Biochemist: A phenylalanine sits on a loop of our target, a TfoX N-terminal domain-containing protein. What surrounds it?

The target sequence is MSYNEKLADRVRELLAASTHKVEEKKMFGGLCFMVNDKMCVGVRPDTMMVRLDPSLSDTLPEEEECTPMIHGGRTMAGYFFVSDTVLQTKKQLEHWIKMALEFNRIAKPSKKK

The starting minibinder is SPRRRAAMRALRRRFRRRVRRRLPDFDDRRIFRKVERFMLRVFRKTGNARLALEFALEGIETTDGEDEVDSYIDIVEDALD

Folding the sequences together gives this model.
Amino acid sequence: MSYNEKLADRVRELLAASTHKVEEKKMFGGLCFMVNDKMCVGVRPDTMMVRLDPSLSDTLPEEEECTPMIHGGRTMAGYFFVSDTVLQTKKQLEHWIKMALEFNRIAKPSKKK
Amino acid sequence: SPRRRAAMRALRRRFRRRVRRRLPDFDDRRIFRKVERFMLRVFRKTGNARLALEFALEGIETTDGEDEVDSYIDIVEDALD
């Protein structure tokens, strides 16, 4: 299993600066960053998976360069893919990380073990 | 229902067959059963065997251990609620 290691390093650095509890787990075909026990972003070979407000699923792809996450024809509300081609600059990456962290603050945590 | 029970049996056979074909070295029976049970929960909730199989295969093929499997399952089930 591979993922864009340079992008993962960039994401890791940005999340470390935010002083959150961060764990890295391989899921969804990439390296996922769990922030405060909640899915936040995932780095894949050519895309970054981001978790945002589910209410954005119908409107955000019309306004930003992203696509909804789909399994078996079903939209995973609140989950989007962003192509690495629009994550090249620090400003571009920070834009998406900021959005993901804002939602992460209010997202429901994973079920207790 | 006899129809639903038959569909669940067929789904388990498909999952087992796909795992043996795609992951011939996979031998963690605890993880296999956990993902299989999750698959059946998705089928019961959605009525969609294709979707359930897709989630189960992703869960077992793309994770690196039971902790990742547990997190994967939680994420998917939350998204389906």
């Amino acid at each position: 299993m591979s993922y864009n290691e340079k992008l993962a390093d960039r994401v890791r650095e940005l999340l470390a600066a935010s002083t959150h509890k961060v764990e890295e787990k391989k899921m969804f075909g990439g390296l996922c960053f769990m922030v405060n026990d909640k899915m936040c972003v995932g780095v894949r070979p050519d895309t970054m998976m981001v978790r945002l407000d589910p209410s954005l699923s119908d409107t955000l792809p019309e306004e930003e360069e992203c696509t909804p996450m789909i399994h078996g024809g079903r939209t995973m509300a609140g989950y989007f893919f962003v192509s690495d081609t629009v994550l090249q600059t620090k400003k571009q990456l920070e834009h998406w990380i900021k959005m993901a962290l804002e939602f992460n603050r209010i997202a429901k945590p994973s079920k207790k073990k | 229902s006899p129809r639903r029970r038959a569909a669940m049996r067929a789904l388990r056979r498909r999952f087992r067959r796909r795992v043996r074909r795609r992951l011939p070295d996979f031998d963690d029976r605890r993880i296999f059963r956990k993902v299989e049970r999750f698959m059946l929960r998705v089928f019961r909730k959605t009525g969609n065997a294709r979707l359930a199989l897709e989630f189960a295969l992703e869960g077992i093929e793309t994770t690196d251990g039971e902790d990742e499997v547990d997190s994967y399952i939680d994420i998917v089930e939350d998204a389906l609620d």

Structural biologist: That is target F28, near methionines, lysines and a loop carrying H71. The binder faces them with helices 3 and 4. Every structure and outcome here is computed, with no experiment behind it.

Biochemist: Does the binder mutant D64→L, A79→R, L80→R outperform the starting design?

Structural biologist: No, it is predicted to do far worse, with no reliable pose. Leucine cannot keep D64's salt bridge to target K26, and the arginines replace nonpolar groups lying against target M76 and R74. Any of these could be responsible.

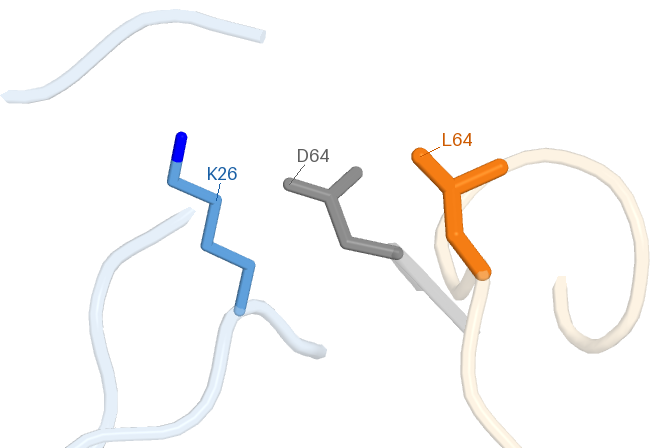
D64→L near target K26, with the old side chain gray, the new one orange and target residues blue. Each close-up shows one of several predicted models, with close polar atoms joined by dashes; some don't hold up in repeat predictions, and the text doesn't count them.

Biochemist: Would E54→L, E61→D and I75→V strengthen the grip?

Structural biologist: No, the predicted grip weakens. On helix 3, L54 touches target H71 but loses the hydrogen bond to target G72's backbone, and position 61 loses a marginal contact. On helix 4, V75 keeps target F28, M39 and Y79 but not M27.

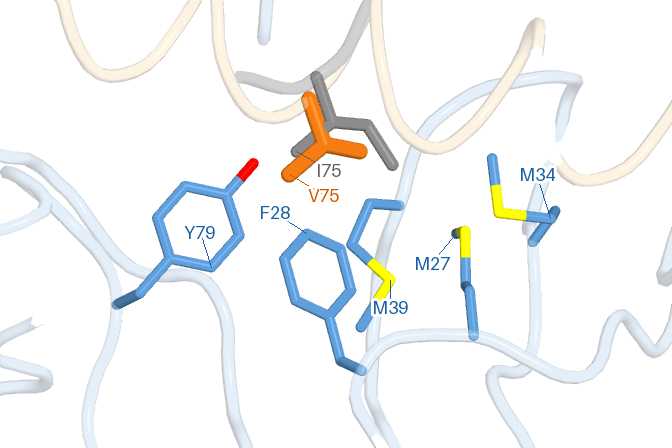
I75→V with target M27, F28, M39 and Y79.

Biochemist: How does L51→I, F55→Y, I75→N stack up against the start?

Structural biologist: Far behind, and the prediction finds no dependable pose. Binder L51 and F55 originally lie against target H71. Putting a polar amide in I75's hydrophobic site is plausibly costly, though that mutation isn't isolated.

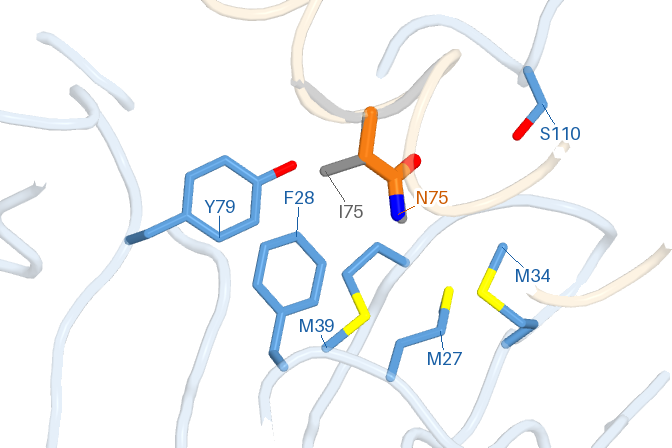
I75→N laid onto the earlier pose, near target F28, M39 and Y79.

Biochemist: Does L51→V, E54→R, D67→A beat the start?

Structural biologist: No, it underperforms in the prediction. V51 touches target R74 instead of H71, R54 meets target G72 without the hydrogen bond, and A67 gives up helix 4's salt bridge to target K25.

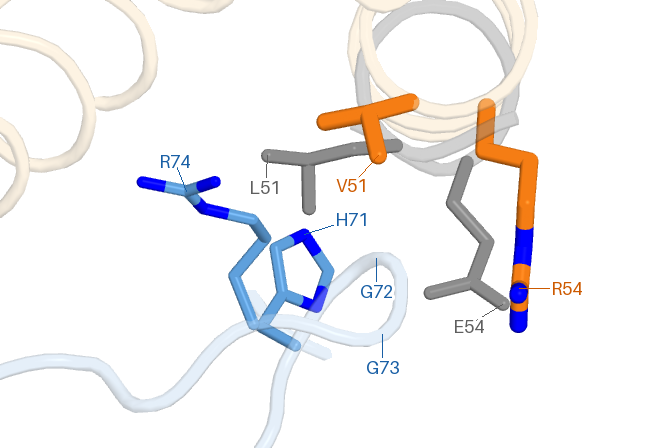
L51→V and E54→R beside target H71, G72 and R74.

Biochemist: Would F55→I, E58→D and I75→T tighten binding?

Structural biologist: No, modelled binding is weaker. I55 only grazes the target loop, D58 keeps its hydrogen bond to target H71 but loses F28, and T75 loses target M27. Shortening them together may leave the interface underfilled.

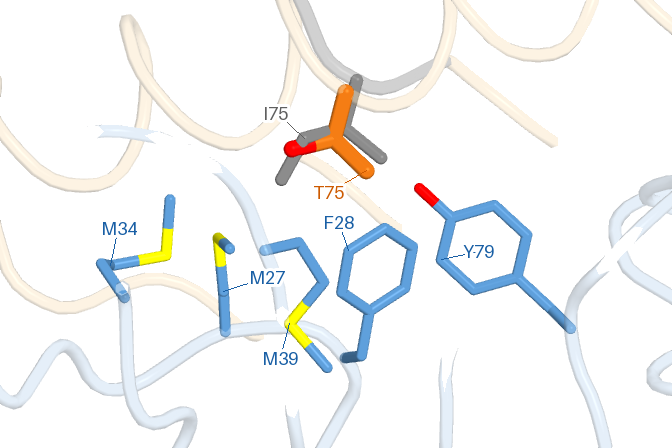
I75→T with target M27, F28, M39 and Y79.

Biochemist: How does E54→Q alone compare?

Structural biologist: It is predicted to fall behind. Glutamine still touches target G72, but the backbone hydrogen bond goes, as does binder D64's salt bridge. In this setting, carboxylate may be the better acceptor.

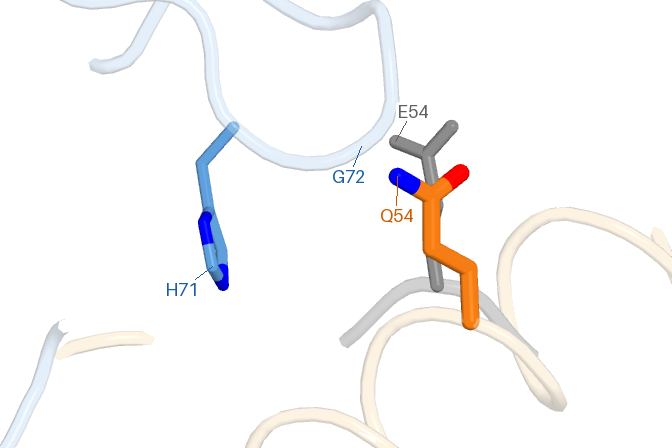
E54→Q beside target H71 and G72.

Biochemist: Does N48→S outperform the start?

Structural biologist: Yes, it is predicted to bind better and becomes the current lead. Neither residue at this binder loop position touches the target steadily, so contacts don't explain the gain.

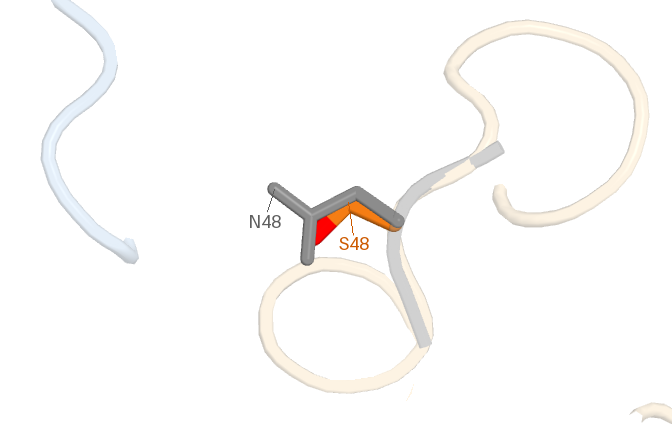
N48→S, with no target residue close enough to draw.

Biochemist: Would L51→I, E68→D and D74→I strengthen the current lead's hold?

Structural biologist: No, the predicted hold is far weaker, with no trustworthy pose. On helix 4, E68 lies along target K25 and K26, and D74 against target K111. Shortening one acid and removing the other may suit those lysines poorly, though I51 could also contribute.

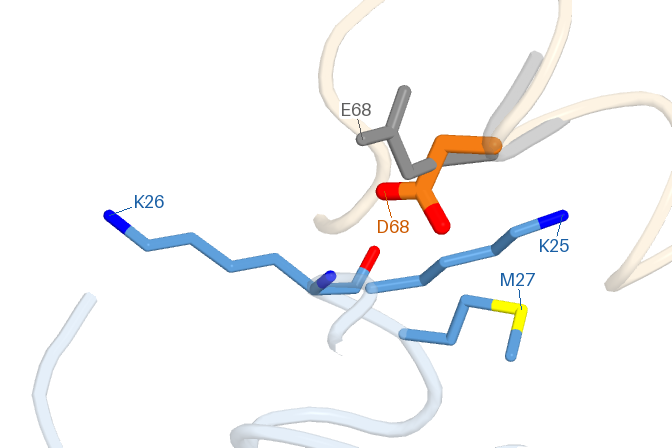
E68→D laid onto the earlier pose, near target K25, K26 and M27.

Biochemist: Where does S71→L stand against the current lead?

Structural biologist: Far behind in predicted binding. This helix 4 serine hydrogen-bonds to target K25 and touches M27. Leucine adds target F28 and M39 but forfeits that bond, while binder E58, T62 and Y72 lose contacts. Its bulk probably displaces its neighbours.

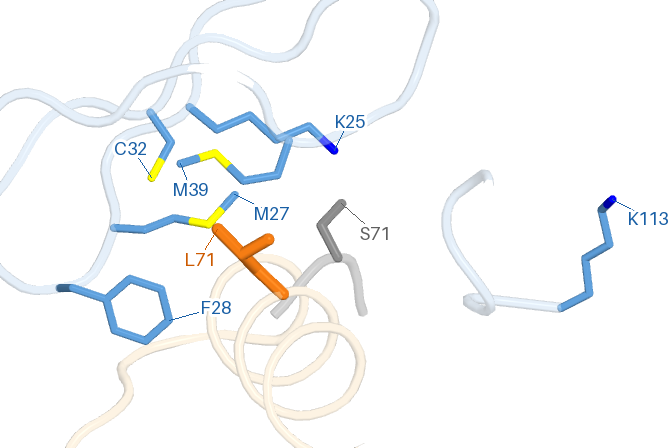
S71→L among target K25, M27, F28 and M39.

Biochemist: Does L51→S, F55→I, I75→V outperform the current lead?

Structural biologist: Yes, by prediction, and all three carry forward. S51 trades target H71 for R74 and a hydrogen bond to G72's backbone, while binder E54 loses its own. I55 rests on target H71 and G72, and V75 keeps target F28, M39 and Y79. Binder E68 and Y72 gain hydrogen bonds too. Both I55 and V75 appeared in weaker mutants, so context seems to matter.

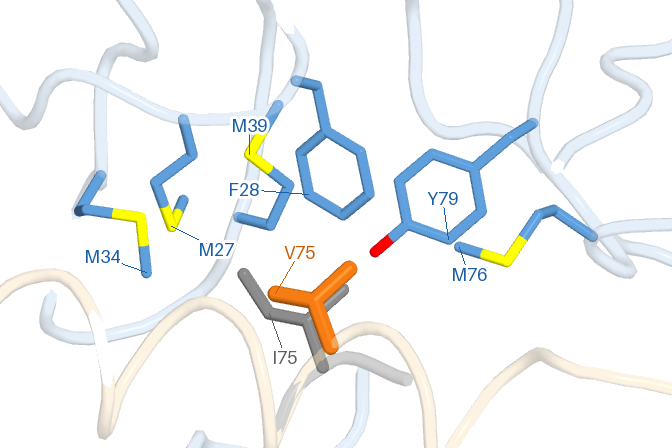
I75→V with target F28, M39, M76 and Y79.

Biochemist: Would E58→P, D74→G and L80→K improve the grip?

Structural biologist: No, modelled binding deteriorates sharply and no convincing pose emerges. Proline and glycine can destabilize helices, here at positions touching target H71 and K111. Lysine also brings positive charge where L80 meets target R74 and M76.

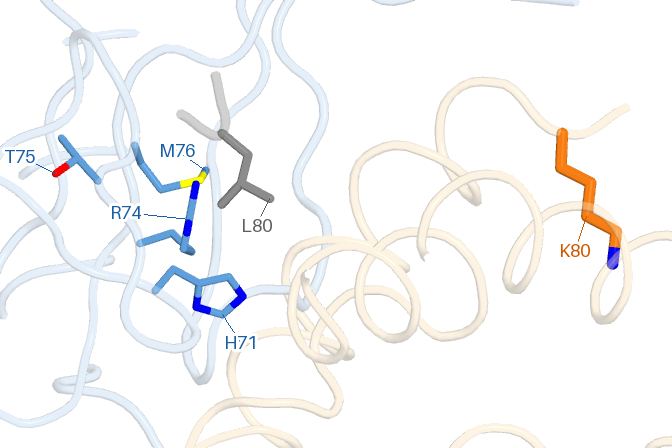
L80→K laid onto the earlier pose, near target R74 and M76.

Biochemist: How does V75→T measure up?

Structural biologist: Behind the current lead, the prediction says. Threonine keeps target F28 and Y79 but loses M39, and binder L80 loses target M76. Its shape resembles valine's, so the hydroxyl is probably unwelcome in this hydrophobic patch.

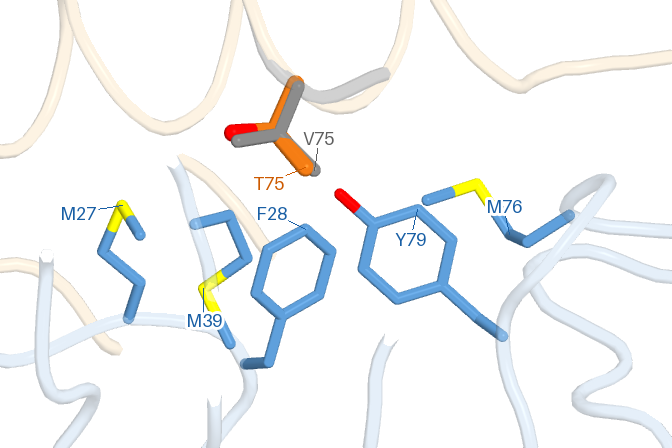
V75→T among target F28, M39 and Y79.

Biochemist: Does L80→M beat the current lead?

Structural biologist: No, predicted performance is on par, so leucine stays. Methionine keeps target R74 but loses M76, while binder E58 gains a hydrogen bond to target G29's backbone. The changes may offset each other.

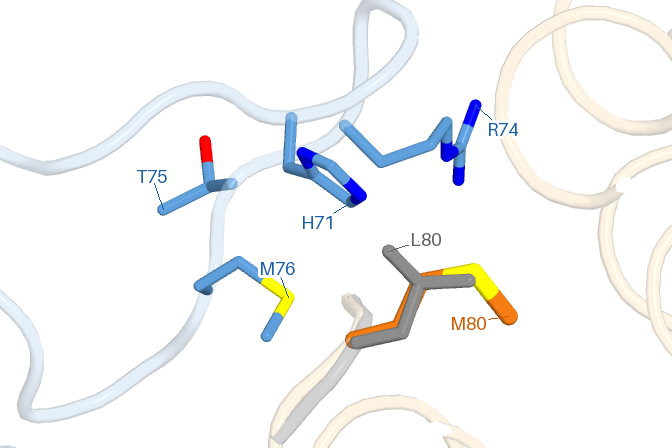
L80→M beside target R74 and M76.

Biochemist: Would T63→V, Y72→W and L80→R strengthen binding?

Structural biologist: No, it is expected to weaken greatly. In the binder's loop, V63 picks up target M27. W72 keeps target F28 and the H71 hydrogen bond but loses M27. R80 has no stable contact, and binder T46 and S51 lose target R74, perhaps through repulsion between the arginines.

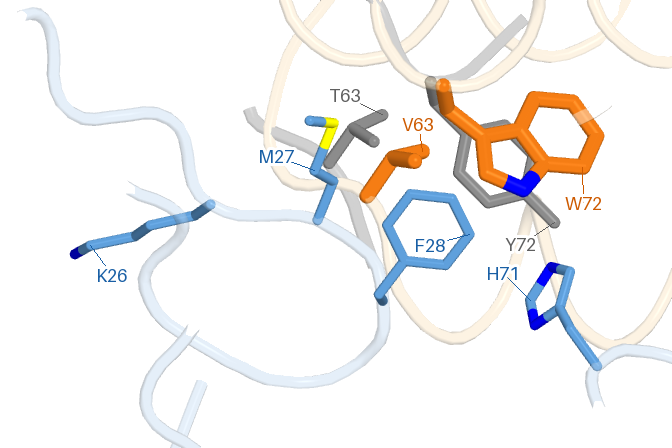
Y72→W and T63→V near target K26, M27, F28 and H71.

Biochemist: How does T63→E, E68→L, V75→S fare?

Structural biologist: Far behind in the prediction, without a reliable pose. T63 only brushed target K26, but leucine cannot reproduce E68's hydrogen bond to K26's backbone, and serine offers little to target F28, M39 and Y79. Both losses plausibly matter.

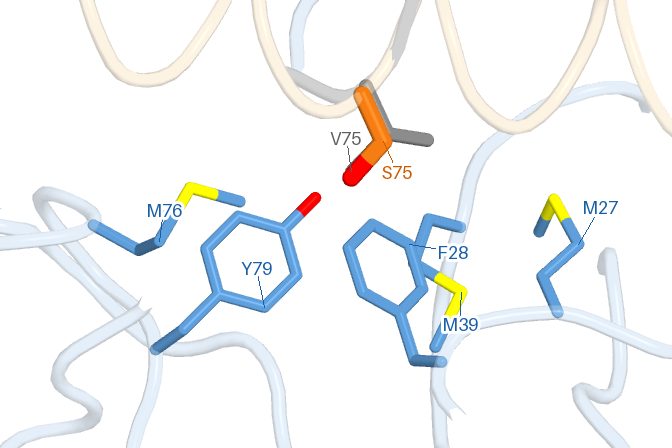
V75→S laid onto the earlier pose, near target F28, M39 and Y79.

Biochemist: Does E54→F, I60→L, G65→T outperform the current lead?

Structural biologist: Yes, it is predicted to, and takes over as lead. F54 rests on target G72, as E54 did, while positions 60 and 65 make no lasting target contact. Contacts don't explain the gain, though E54 no longer had a hydrogen bond there to lose.

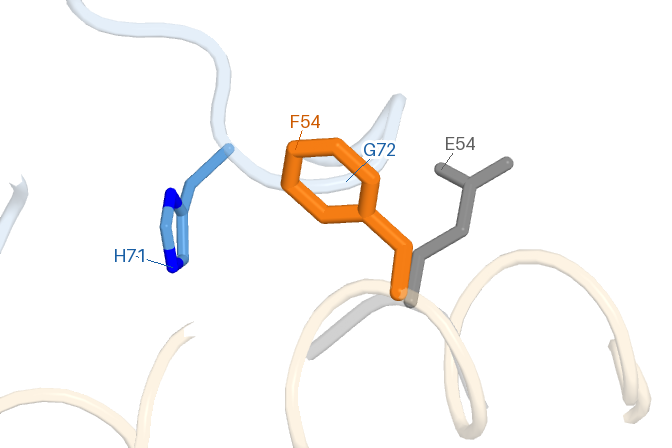
E54→F beside target H71 and G72.

Biochemist: Would I55→N, E68→K and E77→R strengthen the grip?

Structural biologist: No, the modelled grip is much weaker, with no credible pose. Asparagine replaces nonpolar packing on target H71 and G72. K68 puts positive charge by target K25 and K26, and R77 near target K111, so repulsion may contribute.

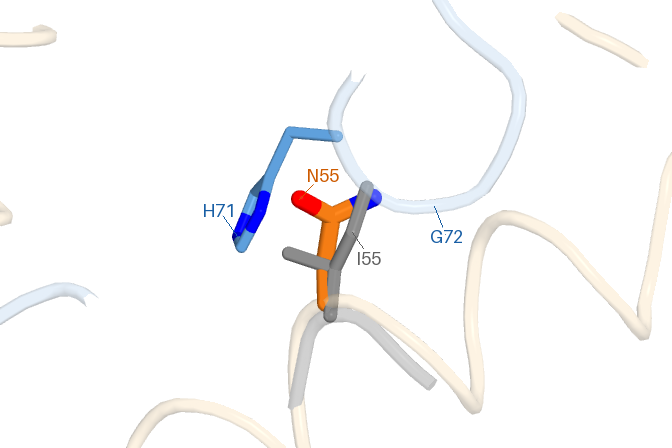
I55→N laid onto the earlier pose, near target H71 and G72.

Biochemist: Which design is best overall?

Structural biologist: The one carrying N48→S, L51→S, E54→F, F55→I, I60→L, G65→T and I75→V. It has a confidently modelled interface and is predicted to bind far better than the start.

Its sequence is SPRRRAAMRALRRRFRRRVRRRLPDFDDRRIFRKVERFMLRVFRKTGSARSALFIALEGLETTDTEDEVDSYIDVVEDALD

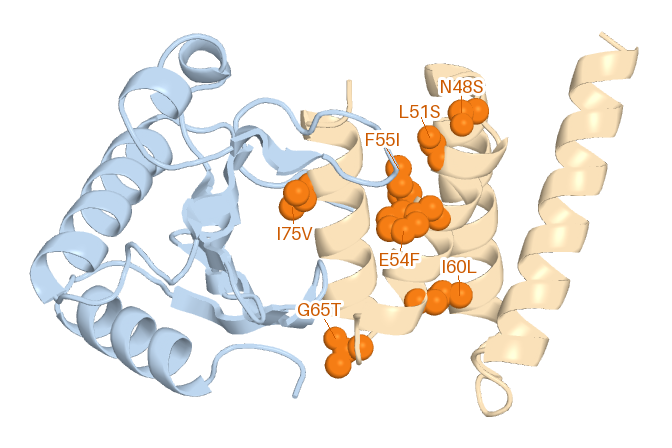
The final complex, with the target pale blue, the binder pale orange and side chains that differ from the start as orange spheres.

Biochemist: What does this target want from a binder?

Structural biologist: The predictions favor a nonpolar centre with polar edges. On helix 4, binder V75, Y72 and V76 cover target F28, with V75 also meeting M39 and Y79. Binder S71 is small and hydrogen-bonds to target K25. Acidic binder residues D64, D67 and E68 face target K25 and K26, while D78 pairs with target R51.

On helix 3, the favored combination has S51 hydrogen-bonding to target G72, with nonpolar F54 and I55 against that loop. At binder position 80, leucine or methionine suits target R74.

The predictions argue against polar groups at binder position 75 and leucine's bulk at 71. Less certainly, since those mutations came in groups, they disfavor helix breakers, losing the interface acids, and positive charge beside the target's lysines and R74.